Student: The target is a bacterial protein of the ADP-ribosylglycohydrolase family: MRSNAQAKRSQVCCALYCLWARGLLNAQSLDVAWQHAVNTLRAYYGESSDYSAELEFYIRPDDKPIGQGSGYVVDSMRSARMVLQRETSYETVIKAAIALGHDTDTTACIAGGIAGIYYGLDAIPISWMQALRGKEMVEPLINQLL

The starting design is a 66-residue minibinder: SKEKEFLEELIEIAKELKEALKEFYKKALEKSEDPEERRAVRRFGAGVIRFLSQLESSLEEMLEES

How does it sit on the target?

Tutor: All structures and binding changes here are a computational model's predictions, not observations. The binder lays two helices against a largely helical surface. On its first helix, K2 and F6 meet target Y44, while L10, I13 and L17 follow the target helix from A15 to R22. Binder L21 and F24 cover a glycine-rich stretch around target G116. On the second helix, F44, V48 and F51 gather around target A108 to I110, with L55 against target C14, Y17 and C18. Binder E9 and D34 form salt bridges with target R22 and R133, respectively.

Student: What do K2R and G47S do in the first trial?

Tutor: Together they are predicted to be beneficial, and this design becomes the current lead. Arginine keeps lysine's packing against target Y44 and adds hydrogen bonding to that residue's backbone. Binder position 47 only grazes target C109 either way. The new bonding may explain the gain, but neither substitution is tested alone.

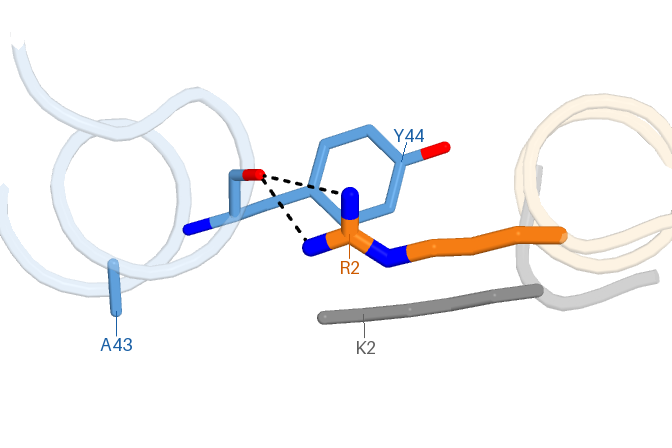
K2R beside target A43 and Y44, with the old side chain gray, the new one orange and target residues blue. The close-ups each come from a single predicted structure, whose polar contacts are dashed; a bond that most other predictions lack is treated as absent in the text.

Student: What about F44H, on the second helix?

Tutor: It is predicted to be neutral, so the current lead stays. Phenylalanine rests against target I94, A108 and W128. In a shifted pose, histidine keeps the first two and hydrogen-bonds to target Y90, perhaps offsetting the lost hydrophobic contact.

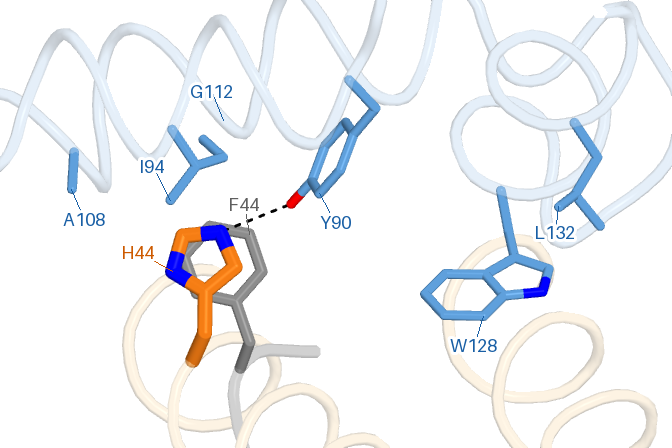
F44H among target Y90, I94, A108 and W128.

Student: And A20M, on the first helix?

Tutor: Predicted affinity is lower. Alanine only brushes target L25 and I117, whereas methionine settles against L25. However, the pose moves and binder L21 loses target I117, suggesting that the extra bulk disturbs neighboring packing.

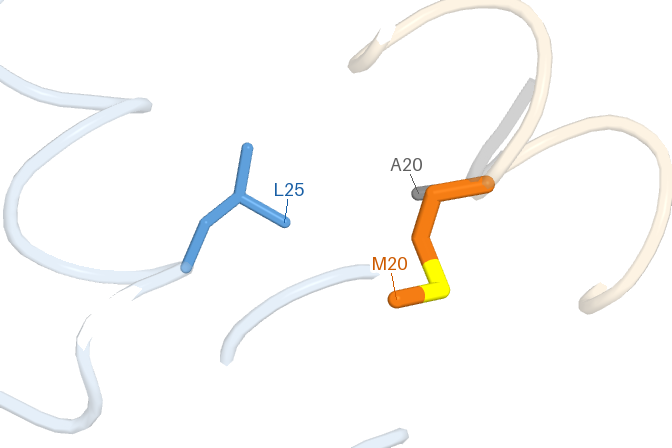
A20M near target L25, with the old binder laid onto the new pose.

Student: How do E3L and F44Y fare together?

Tutor: They come out behind in the prediction. Binder L3 makes fuller contact with target Y44 than glutamate does. The new tyrosine retains target I94 and W128, reaches M137 and hydrogen-bonds to the A108 backbone. Binder L7 loses target Q11, but the contacts don't clearly explain the decline.

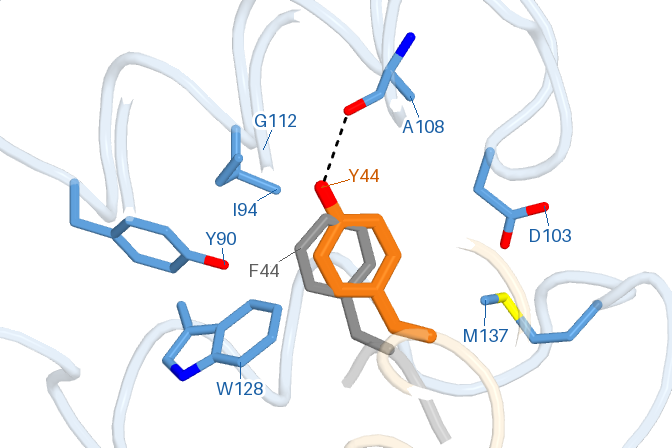
F44Y with target I94, A108, W128 and M137.

Student: What happens with L10S and L21I?

Tutor: Predicted affinity is far lower. Serine gives up leucine's packing against target A15 and L19, and isoleucine keeps target G113 but loses I117. The pose shifts, and binder V48 parts from target C109. Uncovering a hydrophobic patch is plausibly costly, though the blame cannot be divided between the substitutions.

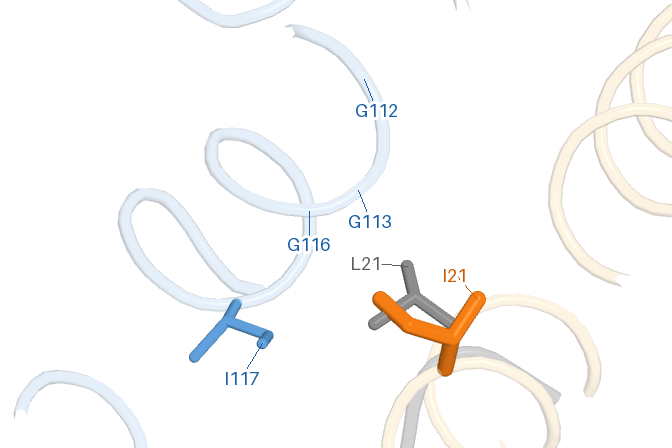
L21I beside target G113, G116 and I117.

Student: What does the trial of L7M show?

Tutor: The prediction is essentially unchanged, so leucine stays. It touches target Q11, while methionine finds no lasting partner. The binder also shifts and its F6 loses target A15, apparently at little cost.

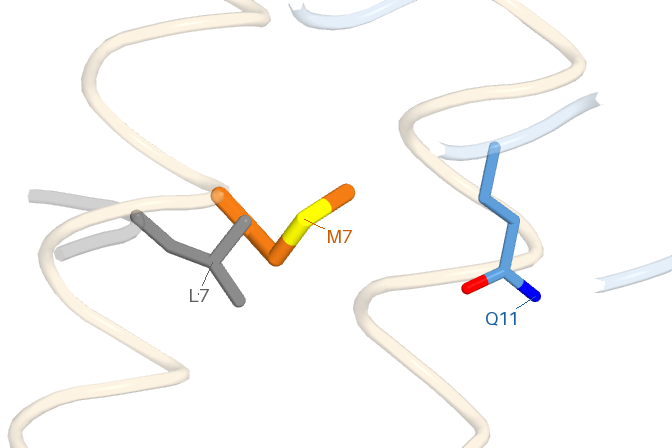
L7M near target Q11.

Student: And Q54L, on the second helix?

Tutor: That is predicted to be neutral and is not kept. Glutamine lies against target I142, and leucine makes no stable contact, so this interaction seems dispensable.

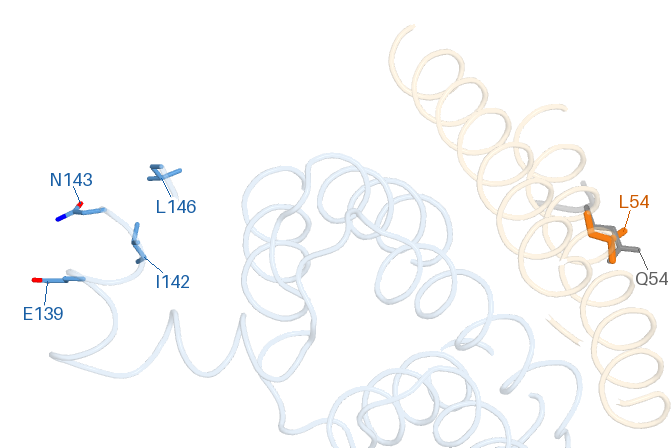
Q54L with target E139, I142, N143 and L146.

Student: How does L21N do?

Tutor: It comes out ahead in the prediction, joining K2R and G47S in the current lead. Leucine rests on target G113 and I117. Asparagine gives up I117 but stays against G113 and hydrogen-bonds to its backbone. Glycine has no side chain to shield its backbone, which may be why a short amide suits this spot. Elsewhere, binder F6 gains target L19, while binder R2 loses a backbone hydrogen bond and L7 leaves target Q11.

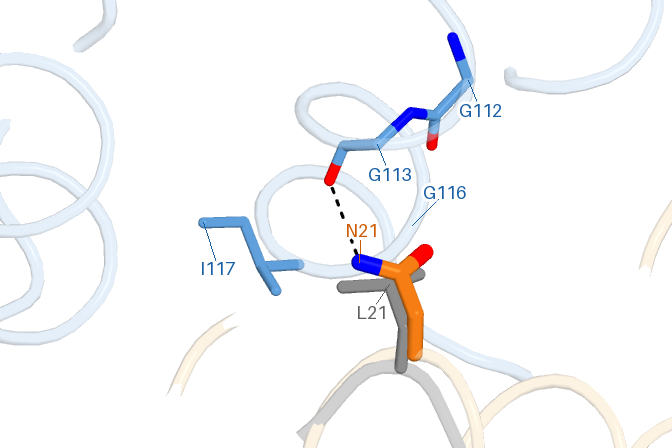
L21N beside target G112, G113, G116 and I117.

Student: What about R43A with F44I?

Tutor: Predicted affinity is about the same, and the current lead stands. Binder position 43 has no steady partner in either form. Isoleucine at 44 holds target I94 but loses A108, while binder Y25 gains target Y90. An aromatic ring at 44 appears optional.

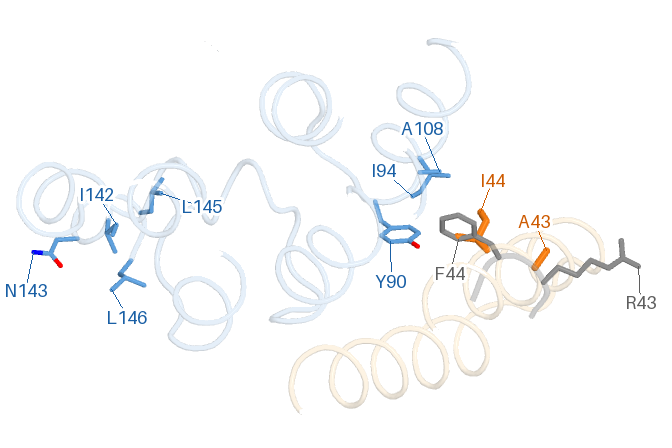
F44I and R43A with target Y90, I94, A108 and I142.

Student: And E36L with L52S?

Tutor: The pair is predicted to be deleterious. Binder E36 lies against target R133 and makes a backbone hydrogen bond to it, whereas leucine merely skims target M129. Serine at 52 loses a faint contact with target Y17. Several binder residues gain target W128 as others lose their partners. Serine also favors helices less than leucine does, so either substitution could be responsible.

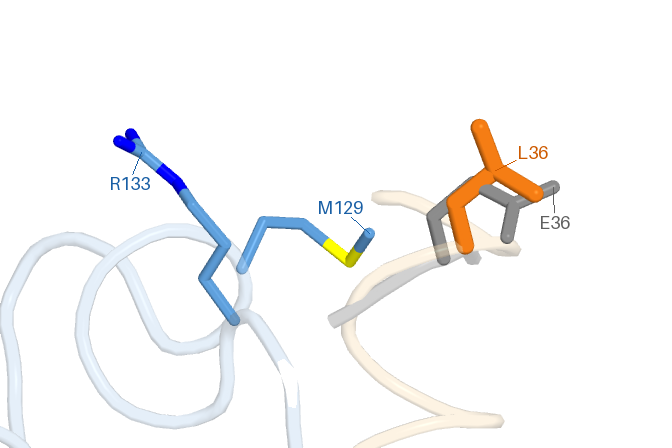
E36L near target M129 and R133.

Student: What does E36Y do by itself?

Tutor: It comes out level in the prediction and is not adopted. Tyrosine also loses target R133, only grazing E139 in a shifted pose. Losing that contact is therefore tolerable, which hints that L52S may matter in the previous trial, without proving it.

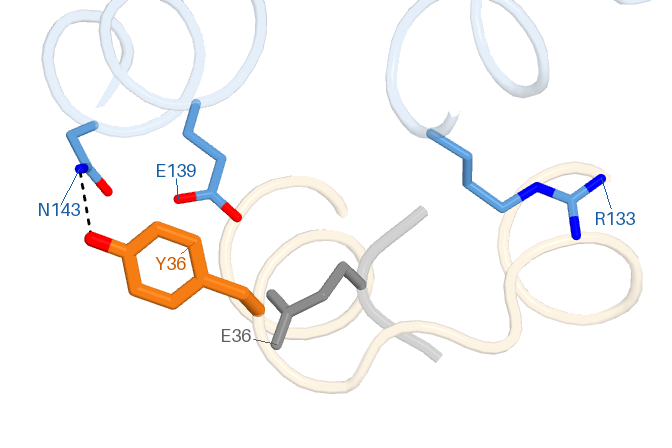
E36Y with target R133, E139 and N143.

Student: How about F24E and A40S?

Tutor: They are predicted to be neutral, so neither is carried forward. Phenylalanine spans target Y90, G116, G120, L121 and I124. Glutamate keeps G120 and hydrogen-bonds to the L121 backbone, possibly making up for its narrower reach. Binder position 40 meets target M129 as either alanine or serine.

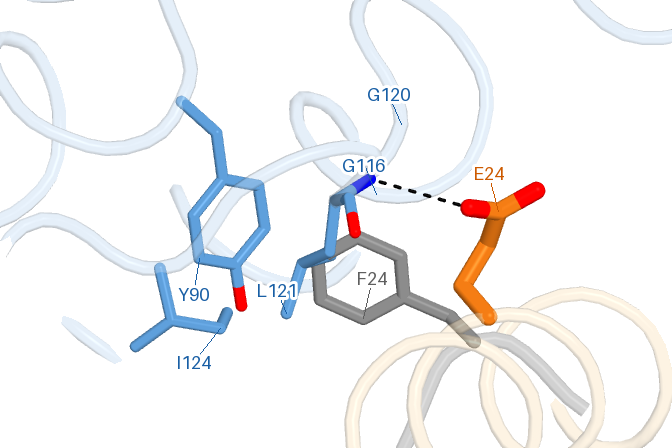
F24E among target Y90, G116, G120, L121 and I124.

Student: What comes of L55D with L59F?

Tutor: This design is less likely to bind, by the model. Leucine at 55 nestles against target C14, Y17 and C18, which aspartate hardly engages. Phenylalanine at 59 makes fuller contact than leucine, covering target C14, A15 and C18, but the pose shifts and binder F24 loses target L121 and I124. A charge facing a nonpolar patch is a likely cause, although the added bulk could contribute.

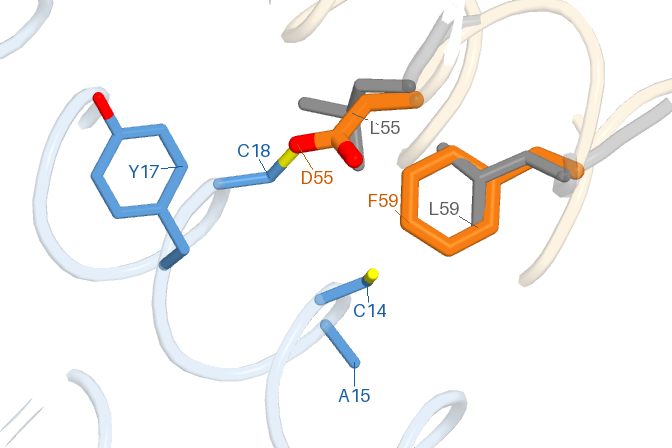
L55D and L59F beside target C14, A15, Y17 and C18.

Student: And E37Q with M62F?

Tutor: Predicted affinity hardly moves, leaving the current lead in place. Glutamine loses glutamate's contacts with target I126 and M129 as the pose shifts. Phenylalanine at 62 touches target Q11 and C14, just as methionine does.

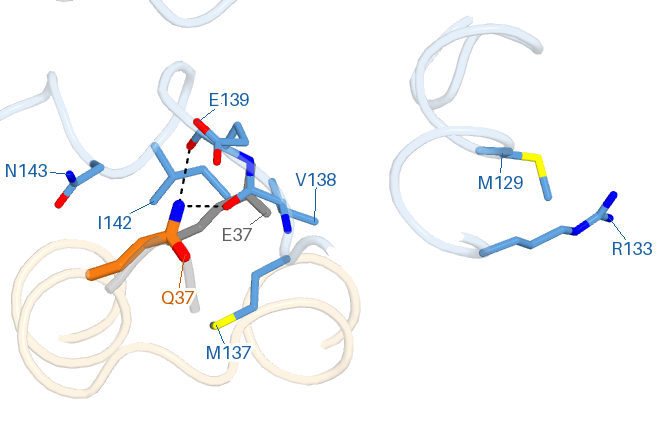
E37Q with target M129, R133 and M137.

Student: What about R43K?

Tutor: It is neutral in the prediction and is set aside. Neither positively charged side chain holds on to the target. Binder E37 and A40 lose their contacts around target M129, again without evident penalty.

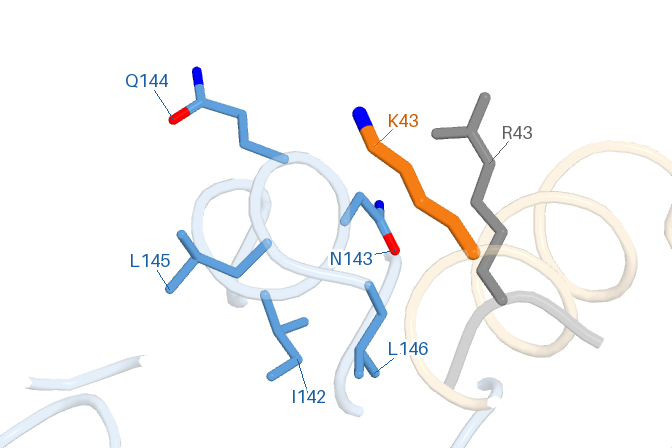
R43K with target I142, N143 and L146.

Student: How does M62S fare?

Tutor: It is about as likely to bind, by the model, so methionine stays. The short serine loses target C14 and scarcely reaches Q11, and the pose shifts. Since phenylalanine is also tolerated, size seems to matter little at this end of the helix.

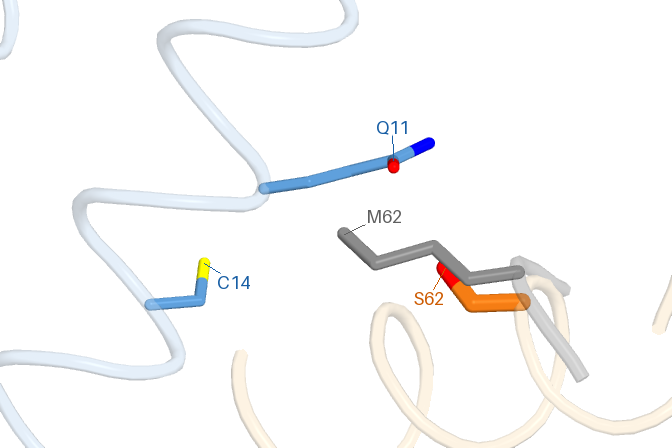
M62S near target Q11 and C14.

Student: And N21S with F51L?

Tutor: They come out behind in the prediction. Serine lacks asparagine's hydrogen bond to target G113, perhaps because it is too short. Leucine at 51 keeps target C109 and I110 but loses the ring's contact with Y17. Either loss could account for the result.

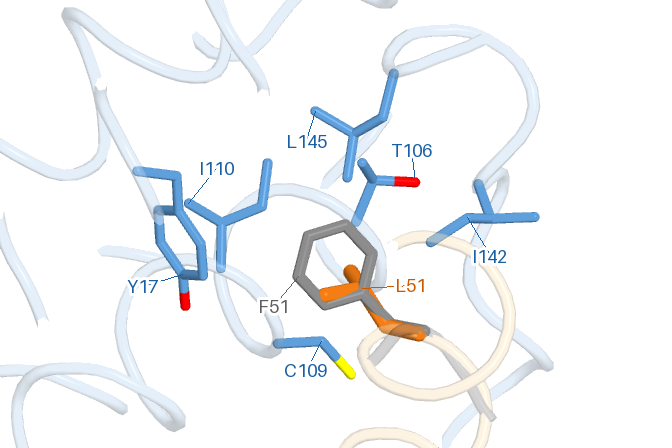
F51L among target Y17, C109 and I110.

Student: Which design is best overall?

Tutor: The one carrying K2R, L21N and G47S, which has higher predicted affinity than the start and a confidently modelled interface: SREKEFLEELIEIAKELKEANKEFYKKALEKSEDPEERRAVRRFGASVIRFLSQLESSLEEMLEES

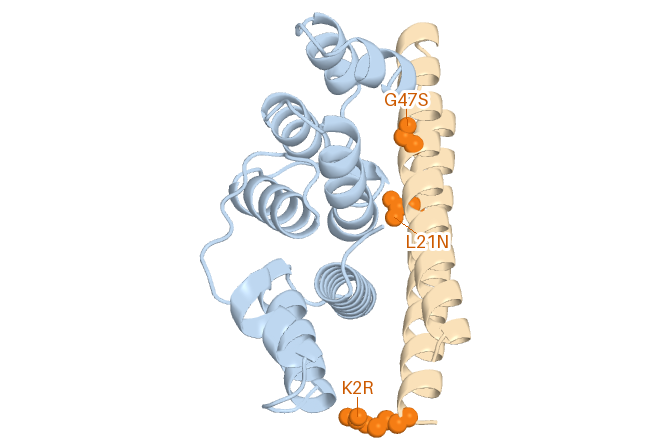
The final complex, with the target pale blue, the binder pale orange and the side chains changed by K2R, L21N and G47S as orange spheres.

Student: So what does this target want from a binder?

Tutor: The predictions favor a hydrophobic face with well-placed hydrogen bonds to the target's backbone. The clearest case is asparagine at binder position 21, against target G113. Arginine at 2, reaching target Y44, is favored together with S47. Leucines at 10 and 55 and an aromatic ring at 51 appear to carry the packing along target C14 to L19, although that evidence comes from paired substitutions. Binder positions 24, 43, 44, 54 and 62 tolerate some variety. The predictions argue against methionine at 20 and, less certainly, against serine at 10 or 52, a negative charge at 55, and shortening 21 and 51 together.